# Substitutions in a nanobody designed against ribosomal protein uS10

The target was the bacterial small ribosomal subunit protein uS10.

Target sequence: MSQKIRIKLKSYDHMLLDKSAEKIVKAVKATGAMVCGPIPLPTHKRIFTVNRSTFVNKKSREQFELSSYKRLIDIYNASKQTVDALTKLEVSSGVEINVKL

Starting nanobody, numbered sequentially along the chain: DVQLVESGGGLVHPGGSLRLSCAASGRSISTYNMGWFRQAPGKDREFVAAILTINLGEYYADSVQGRFTISRDNDKNSVYLQMNSLKPEDTAVYYCAALKNAFGIYNPSNAKYWGRGTQVTVSS

A model of the two together, with the target as the first chain:
């Protein structure tokens, strides 16, 4: 039974994200399935401000940016061998994976 | 948010059979890949079986292949493990797990939710 599999990857570390996406694409292609992606999705940025609570007279603020990077991989004509490859594939814990049809 | 409760464990003689049940509550398991893991005394938790969503199949550890069968009933929000031809080596606490995704299903660290476990003892 052939089917489409959609994989969404999310991470705060874009280098880790791209490395993981490449690993998935290579493993899937080796099974003969057709792959579209990795496609970058819009980056979500969150900014938060930290006020230092010190005995310093001057107010000091630091802003930190937290960017969430996303990639999309679509797999077509996925076979049992394709799924078997995915079940064995270890991906870094710093990458969140969501698998859909 | 998902609670898993295993049942069906017990004491059985070698060659016997047991059927483990895993009842889920809180959320439907229809969208989860589900698995069974076991932990013998003094050993690490190890993979036993998994049943994936979207008709992607059933997977078994080599040591249980042909003897154990995993199944699910989405209407009852439950997963089952039929264990046949039990051996003393199968003695362990069996845990039901909801898996994060279809990747690395053999690794317990990739499980999202765990049950409390049910004891299975195979002894003559």

All structures and outcomes reported here were predicted by a structural model and, although plausible, were not tested experimentally.

## N101T and A102L

Two adjacent residues in the binder's CDR3 loop were replaced. Asn101 had rested against target Ile97 and hydrogen-bonded to its backbone, while Ala102 had only grazed target Leu86, Thr87 and Val99. Under these substitutions, the interface was predicted to become stronger, and the candidate became the working design.

Thr101 stayed against Ile97 without the hydrogen bond, and Leu102 settled onto Leu86 and Val99. Leucine probably covered these nonpolar side chains better than alanine's methyl group could, although neither substitution was tested alone.

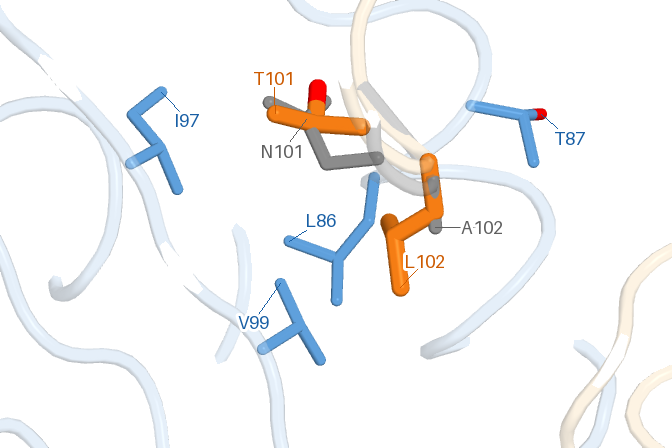
A102L and N101T beside target Leu86, Thr87, Ile97 and Val99, with old side chains in gray, new ones in orange and target residues in blue. Dashes in these pictures mark polar contacts in a single prediction; the text goes by what most predictions agree on, which may be fewer bonds.

## L102F and Y106R

In CDR3, Leu102 had contacted target Leu86 and Val99, and Tyr106 had lain against target Thr87 and Lys88. Judged against the working design, the candidate's predicted hold on the target was looser, and it was set aside.

Phe102 kept leucine's partners. Arg106 formed a salt bridge with target Asp84 but brought its positive charge close to that of Lys88. Binder Tyr59 lost its hydrogen bond to Asp84 and its packing against Thr87, meeting target Lys80 instead, and binder Thr101 drew away from target Ile97. Repulsion and these losses may have outweighed the salt bridge.

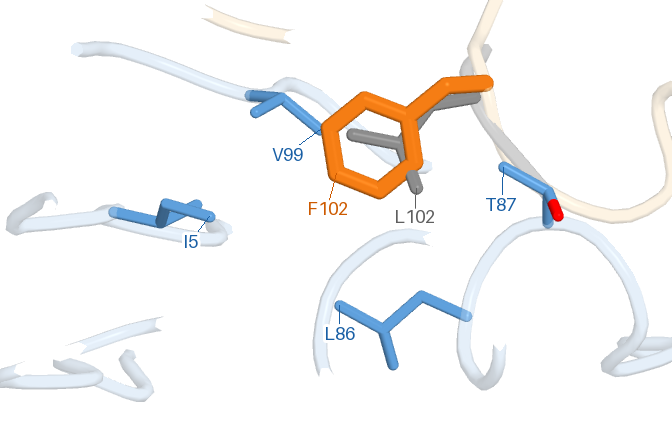
L102F with target Ile5, Leu86, Thr87 and Val99.

## I105S and N107D

Ile105 of CDR3 had leaned on target Thr87, with a hydrogen bond joining their backbones, and binder Asn107 had hydrogen-bonded to target Glu90. In simulations of the complex, the candidate was predicted to bind far less favorably than the working design and was discarded.

It could not be placed reliably on the target. Serine removed nonpolar bulk and aspartate would have set a negative charge beside Glu90, so either could have contributed.

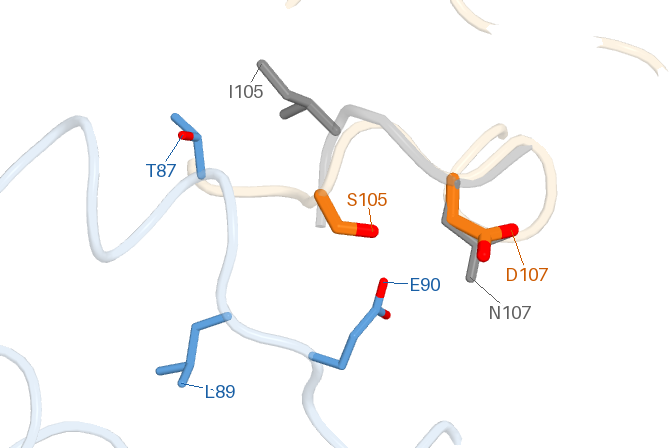
I105S and N107D laid onto the earlier design's pose, with target Thr87, Leu89 and Glu90.

## L102I

Binder Leu102, seated against target Leu86 and Val99, was exchanged for its isomer isoleucine. The computed effect on binding was essentially null, and leucine was retained.

Ile102 reached the same residues, suggesting that this nonpolar patch was fairly indifferent to where an aliphatic side chain branched.

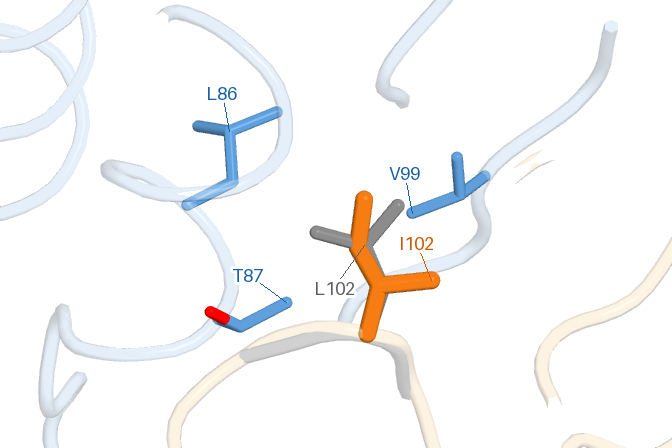
L102I with target Leu86, Thr87 and Val99.

## F103W

Phe103 of CDR3 had nestled among target Ile7, Ile24, Leu86, Leu89, Val91 and Ile97. Under F103W, the interface was predicted to become much weaker, so phenylalanine stayed.

The model found no dependable arrangement for the complex. The hydrophobic pocket between the target's helices and strands probably fitted a phenyl ring too closely to admit the larger indole, which also carries a polar NH group.

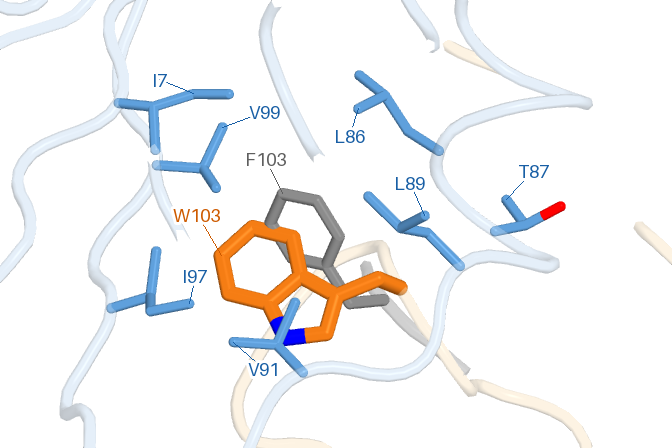
F103W with target Ile7, Leu86, Thr87, Leu89, Val91, Ile97 and Val99.

## L102Y

Tyrosine replaced binder Leu102, which had covered target Leu86 and Val99. Relative to the working design, the modelled grip on the target was far looser, and the substitution was dropped.

Tyr102 made a backbone hydrogen bond with target Thr87 and contacted target Val99 and Leu101, but no longer Leu86. Its long, rigid, hydroxyl-tipped side chain may have been unable to sit where leucine had, a cost that the added hydrogen bond apparently did not repay.

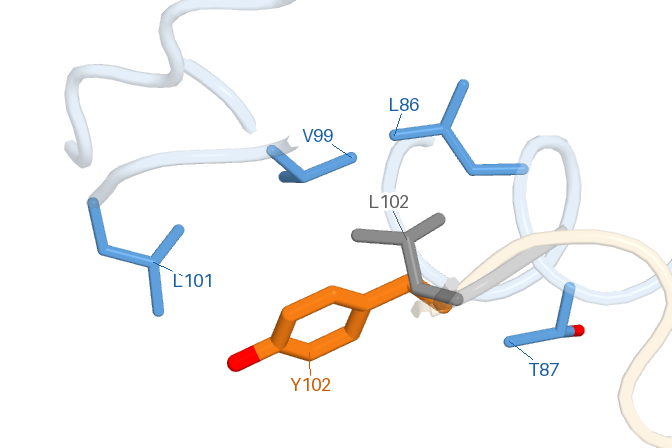
L102Y with target Leu86, Thr87, Val99 and Leu101.

## I105V

Binder Ile105, which had both touched target Thr87 and bonded to its backbone, was shortened by one carbon. The candidate was predicted to bind less favorably than the working design and was not kept.

Val105 preserved both interactions, but neighboring binder Tyr106 lost its packing against Thr87. Isoleucine's extra carbon may therefore have helped to position this stretch of the loop.

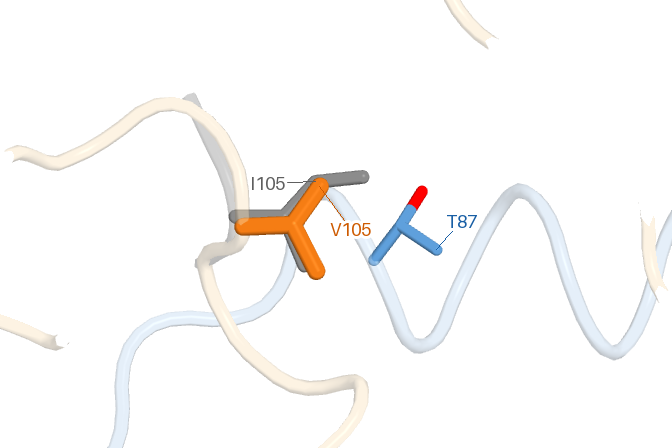
I105V with target Thr87.

## L102Y and N110W

This candidate altered two CDR3 residues: Leu102, previously against target Leu86 and Val99, and Asn110, a hydrogen-bond partner of target Glu90. The predicted effect on binding was strongly unfavorable, and the working design stood.

No trustworthy binding geometry emerged. Because L102Y alone had already caused a large predicted loss, the cost of N110W could not be judged, although it removed an amide that had engaged Glu90.

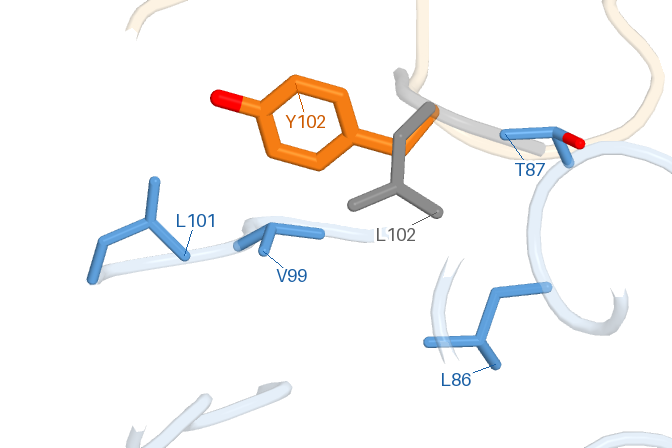
L102Y in the double substitution, with target Leu86, Thr87, Val99 and Leu101.

## L102M

Unbranched methionine took the place of binder Leu102 beside target Leu86 and Val99. Under L102M, the interface was expected to become neither appreciably stronger nor weaker, and leucine remained.

Met102 kept both contacts and also reached target Val83. Together with isoleucine, it suggested that the site accepted various medium-sized nonpolar side chains. Immobilizing the more flexible methionine may have offset its additional contact.

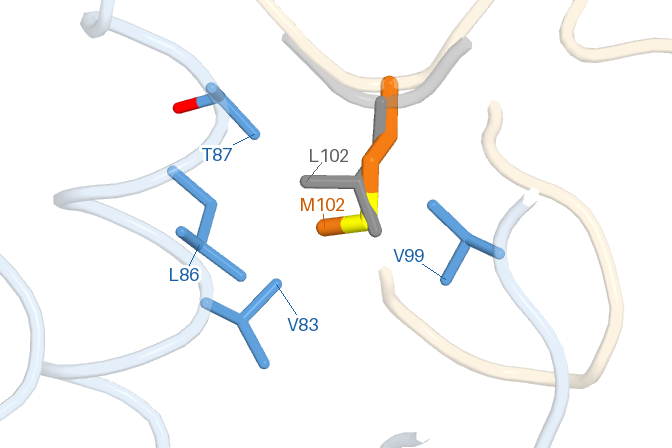
L102M with target Val83, Leu86, Thr87 and Val99.

## I105Y

Binder Ile105, held against target Thr87 by packing and a backbone hydrogen bond, was changed to tyrosine. Compared with the working design, the candidate's computed hold was much looser, and it was rejected.

Its position on the target was uncertain. Since the smaller valine had also fared worse, the site probably depended on isoleucine's particular size and shape, perhaps to keep the backbones aligned.

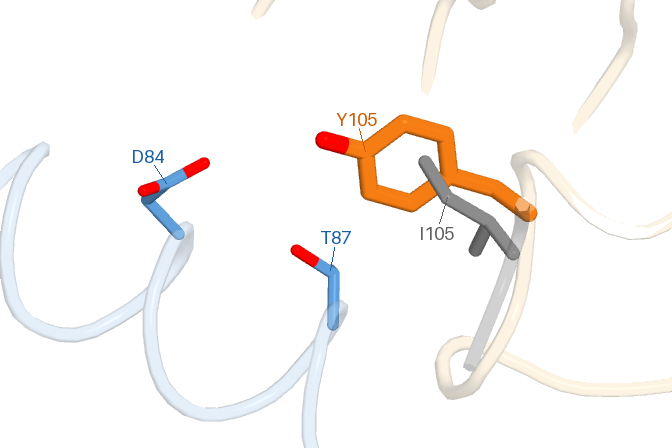
I105Y with target Asp84 and Thr87.

## G57L

Leucine was introduced in CDR2 at Gly57, which had made no lasting contact with the target. In simulations, the candidate was predicted to bind more favorably than the working design, and G57L was carried forward.

Leu57 lay against target Met1 and Val83. Nearby, binder Ile54 gained contact with target Gln3 and Val83, and binder Asn55 with Met1, while binder Leu56 lost its packing against Val83 and binder Leu102 against target Val99. The gain plausibly came from both the new nonpolar side chain and a resettling of CDR2 against the target's N-terminal residues.

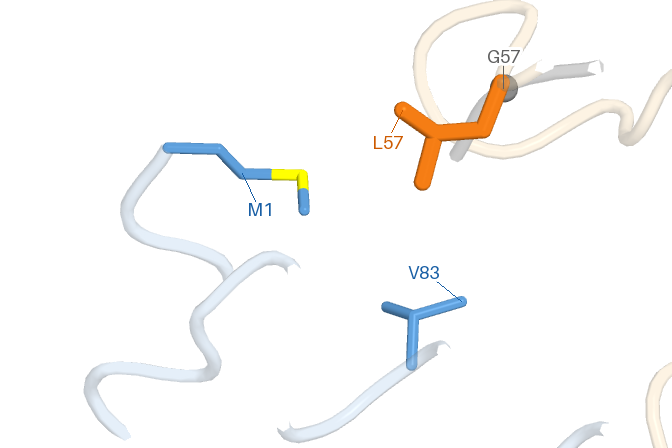
G57L with target Met1 and Val83.

## T101S

Binder Thr101, which had rested on target Ile97, lost its methyl group but kept its hydroxyl. The modelled effect on binding was favorable, and Ser101 entered the working design.

Serine only brushed target Ile97 and Val99, so the contacts did not explain the gain. Removing the branch may have eased crowding within CDR3.

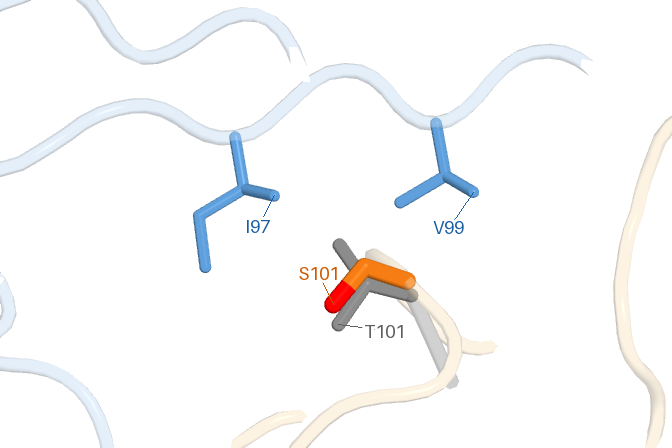
T101S with target Ile97 and Val99.

## N107G

This substitution removed the side chain of binder Asn107, which had hydrogen-bonded to target Glu90. Under N107G, the interface was predicted to weaken, so asparagine was kept.

Gly107 made no persistent target contact, and binder Asn110 also lost its hydrogen bond to Glu90. The two asparagines may have held the glutamate cooperatively, or glycine may have made the loop more mobile.

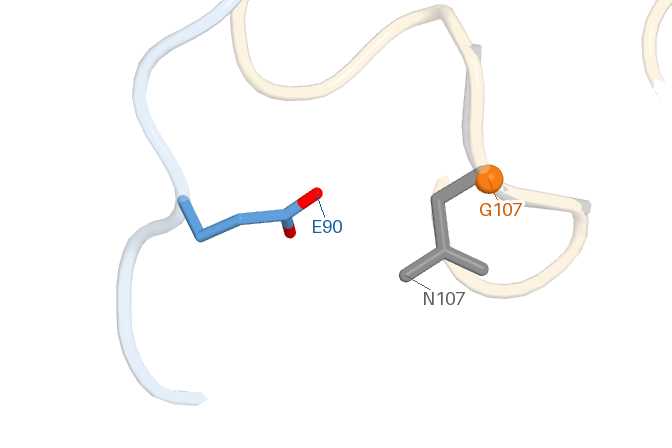
N107G with target Glu90.

## S101A

Binder Ser101, only lightly in touch with target Ile97 and Val99, was stripped of its hydroxyl. Judged against the working design, the predicted hold was far looser, and serine stayed.

Ala101 had no sustained contact with the target, a change too small to explain so large a loss. Asparagine, threonine and serine can all form side-chain hydrogen bonds, so a polar group here may have supported the loop's own shape.

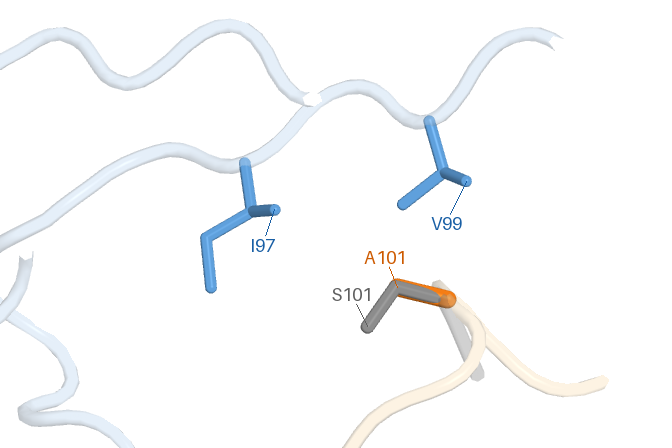
S101A with target Ile97 and Val99.

## N55D and Y106R

Asn55 of CDR2 had contacted target Met1, while Tyr106 of CDR3 had hydrogen-bonded to target Thr87 and lain across it and Lys88. From the simulated complex, the candidate was expected to bind about as favorably as the working design, which was left unchanged.

Asp55 still met Met1. Arg106 gave up tyrosine's packing but hydrogen-bonded to both the side chain and the backbone of Thr87, possibly an even exchange. Its earlier salt bridge to target Asp84 did not recur. Opposing effects of the two substitutions could not be excluded.

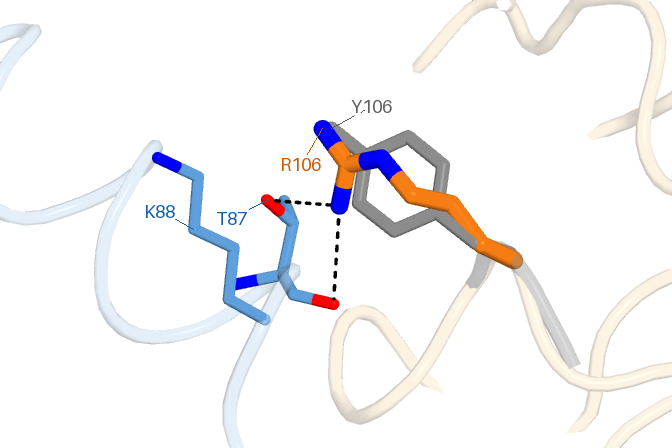
Y106R with target Thr87 and Lys88.

## Y59H and I105S

Tyr59 of CDR2 had hydrogen-bonded to target Asp84 and pressed against it and Thr87. Binder Ile105 had also touched Thr87 and bonded to its backbone. The computed effect of replacing both was strongly unfavorable, and neither substitution was adopted.

The complex could not be modelled with confidence. Both candidates containing I105S had fared very poorly, consistent with a need for isoleucine there. The shorter histidine might also have fallen short of Asp84, but its share was unresolved.

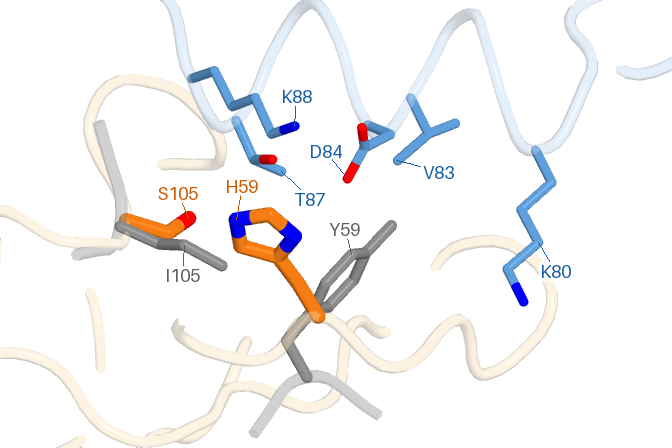
Y59H and I105S with target Lys80, Val83, Asp84, Thr87 and Lys88.

## L52W and S101I

Leu52 of CDR2 had skimmed target Val83 and Thr87, as binder Ser101 had target Ile97 and Val99. With both enlarged, the interface was predicted to become much weaker, and the candidate was set aside.

No reliable placement was obtained. Tryptophan may have crowded the target helix, and isoleucine, like alanine, lacked a polar group at position 101. Light contact did not necessarily mean there was room to fill.

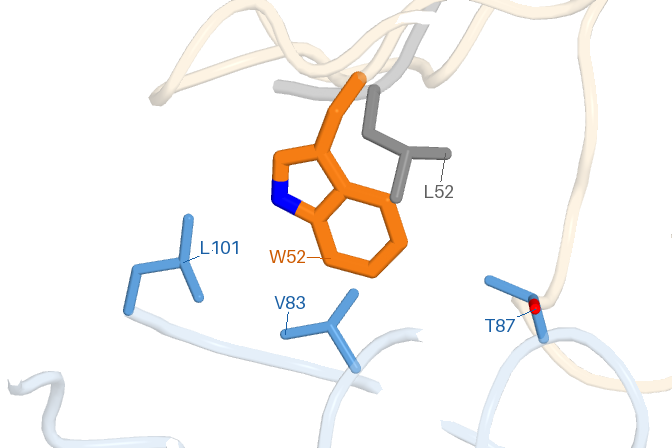
L52W laid onto the earlier design's pose, with target Val83, Thr87 and Leu101.

## G57L, N101S and A102L combined

The best design carried G57L, A102L and N101S, the last reached by way of threonine. It was predicted to bind far more favorably than the starting nanobody, and its interface was modelled with confidence.

Final sequence: DVQLVESGGGLVHPGGSLRLSCAASGRSISTYNMGWFRQAPGKDREFVAAILTINLLEYYADSVQGRFTISRDNDKNSVYLQMNSLKPEDTAVYYCAALKSLFGIYNPSNAKYWGRGTQVTVSS

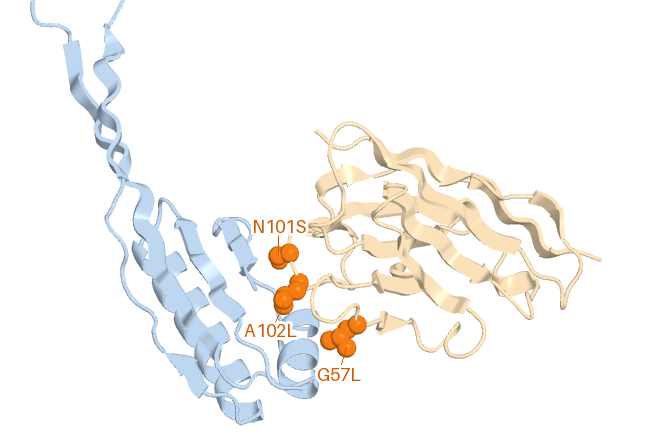
The final complex, with the target in pale blue, the binder in pale orange and side chains that differ from the start as orange spheres.

The predictions favored a binder anchored by Phe103 in the pocket formed by target Ile7, Ile24, Leu86, Leu89, Val91, Ile97 and Val99. Beside it, binder position 102 suited leucine, isoleucine or methionine against Leu86 and Val99, and position 101 did best with a small, polar serine. Binder Gly104 made backbone hydrogen bonds with target Thr87 and Leu89, and binder Ile105, preferred over every replacement tried, did so with Thr87.

Around this core, the favored design placed nonpolar Ile54 and Leu57 of CDR2 against target Val83 and the target's N-terminal residues. Neutral hydrogen-bonding side chains met the polar rim: binder Tyr59 at target Asp84, binder Tyr106 at target Thr87, and binder Asn107 and Asn110 at target Glu90. No candidate with added charges brought a predicted gain. The predictions argued against tryptophan at binder position 103, tyrosine and possibly phenylalanine at 102, smaller or bulkier residues at 105, and the loss of polar side chains at 101 and 107.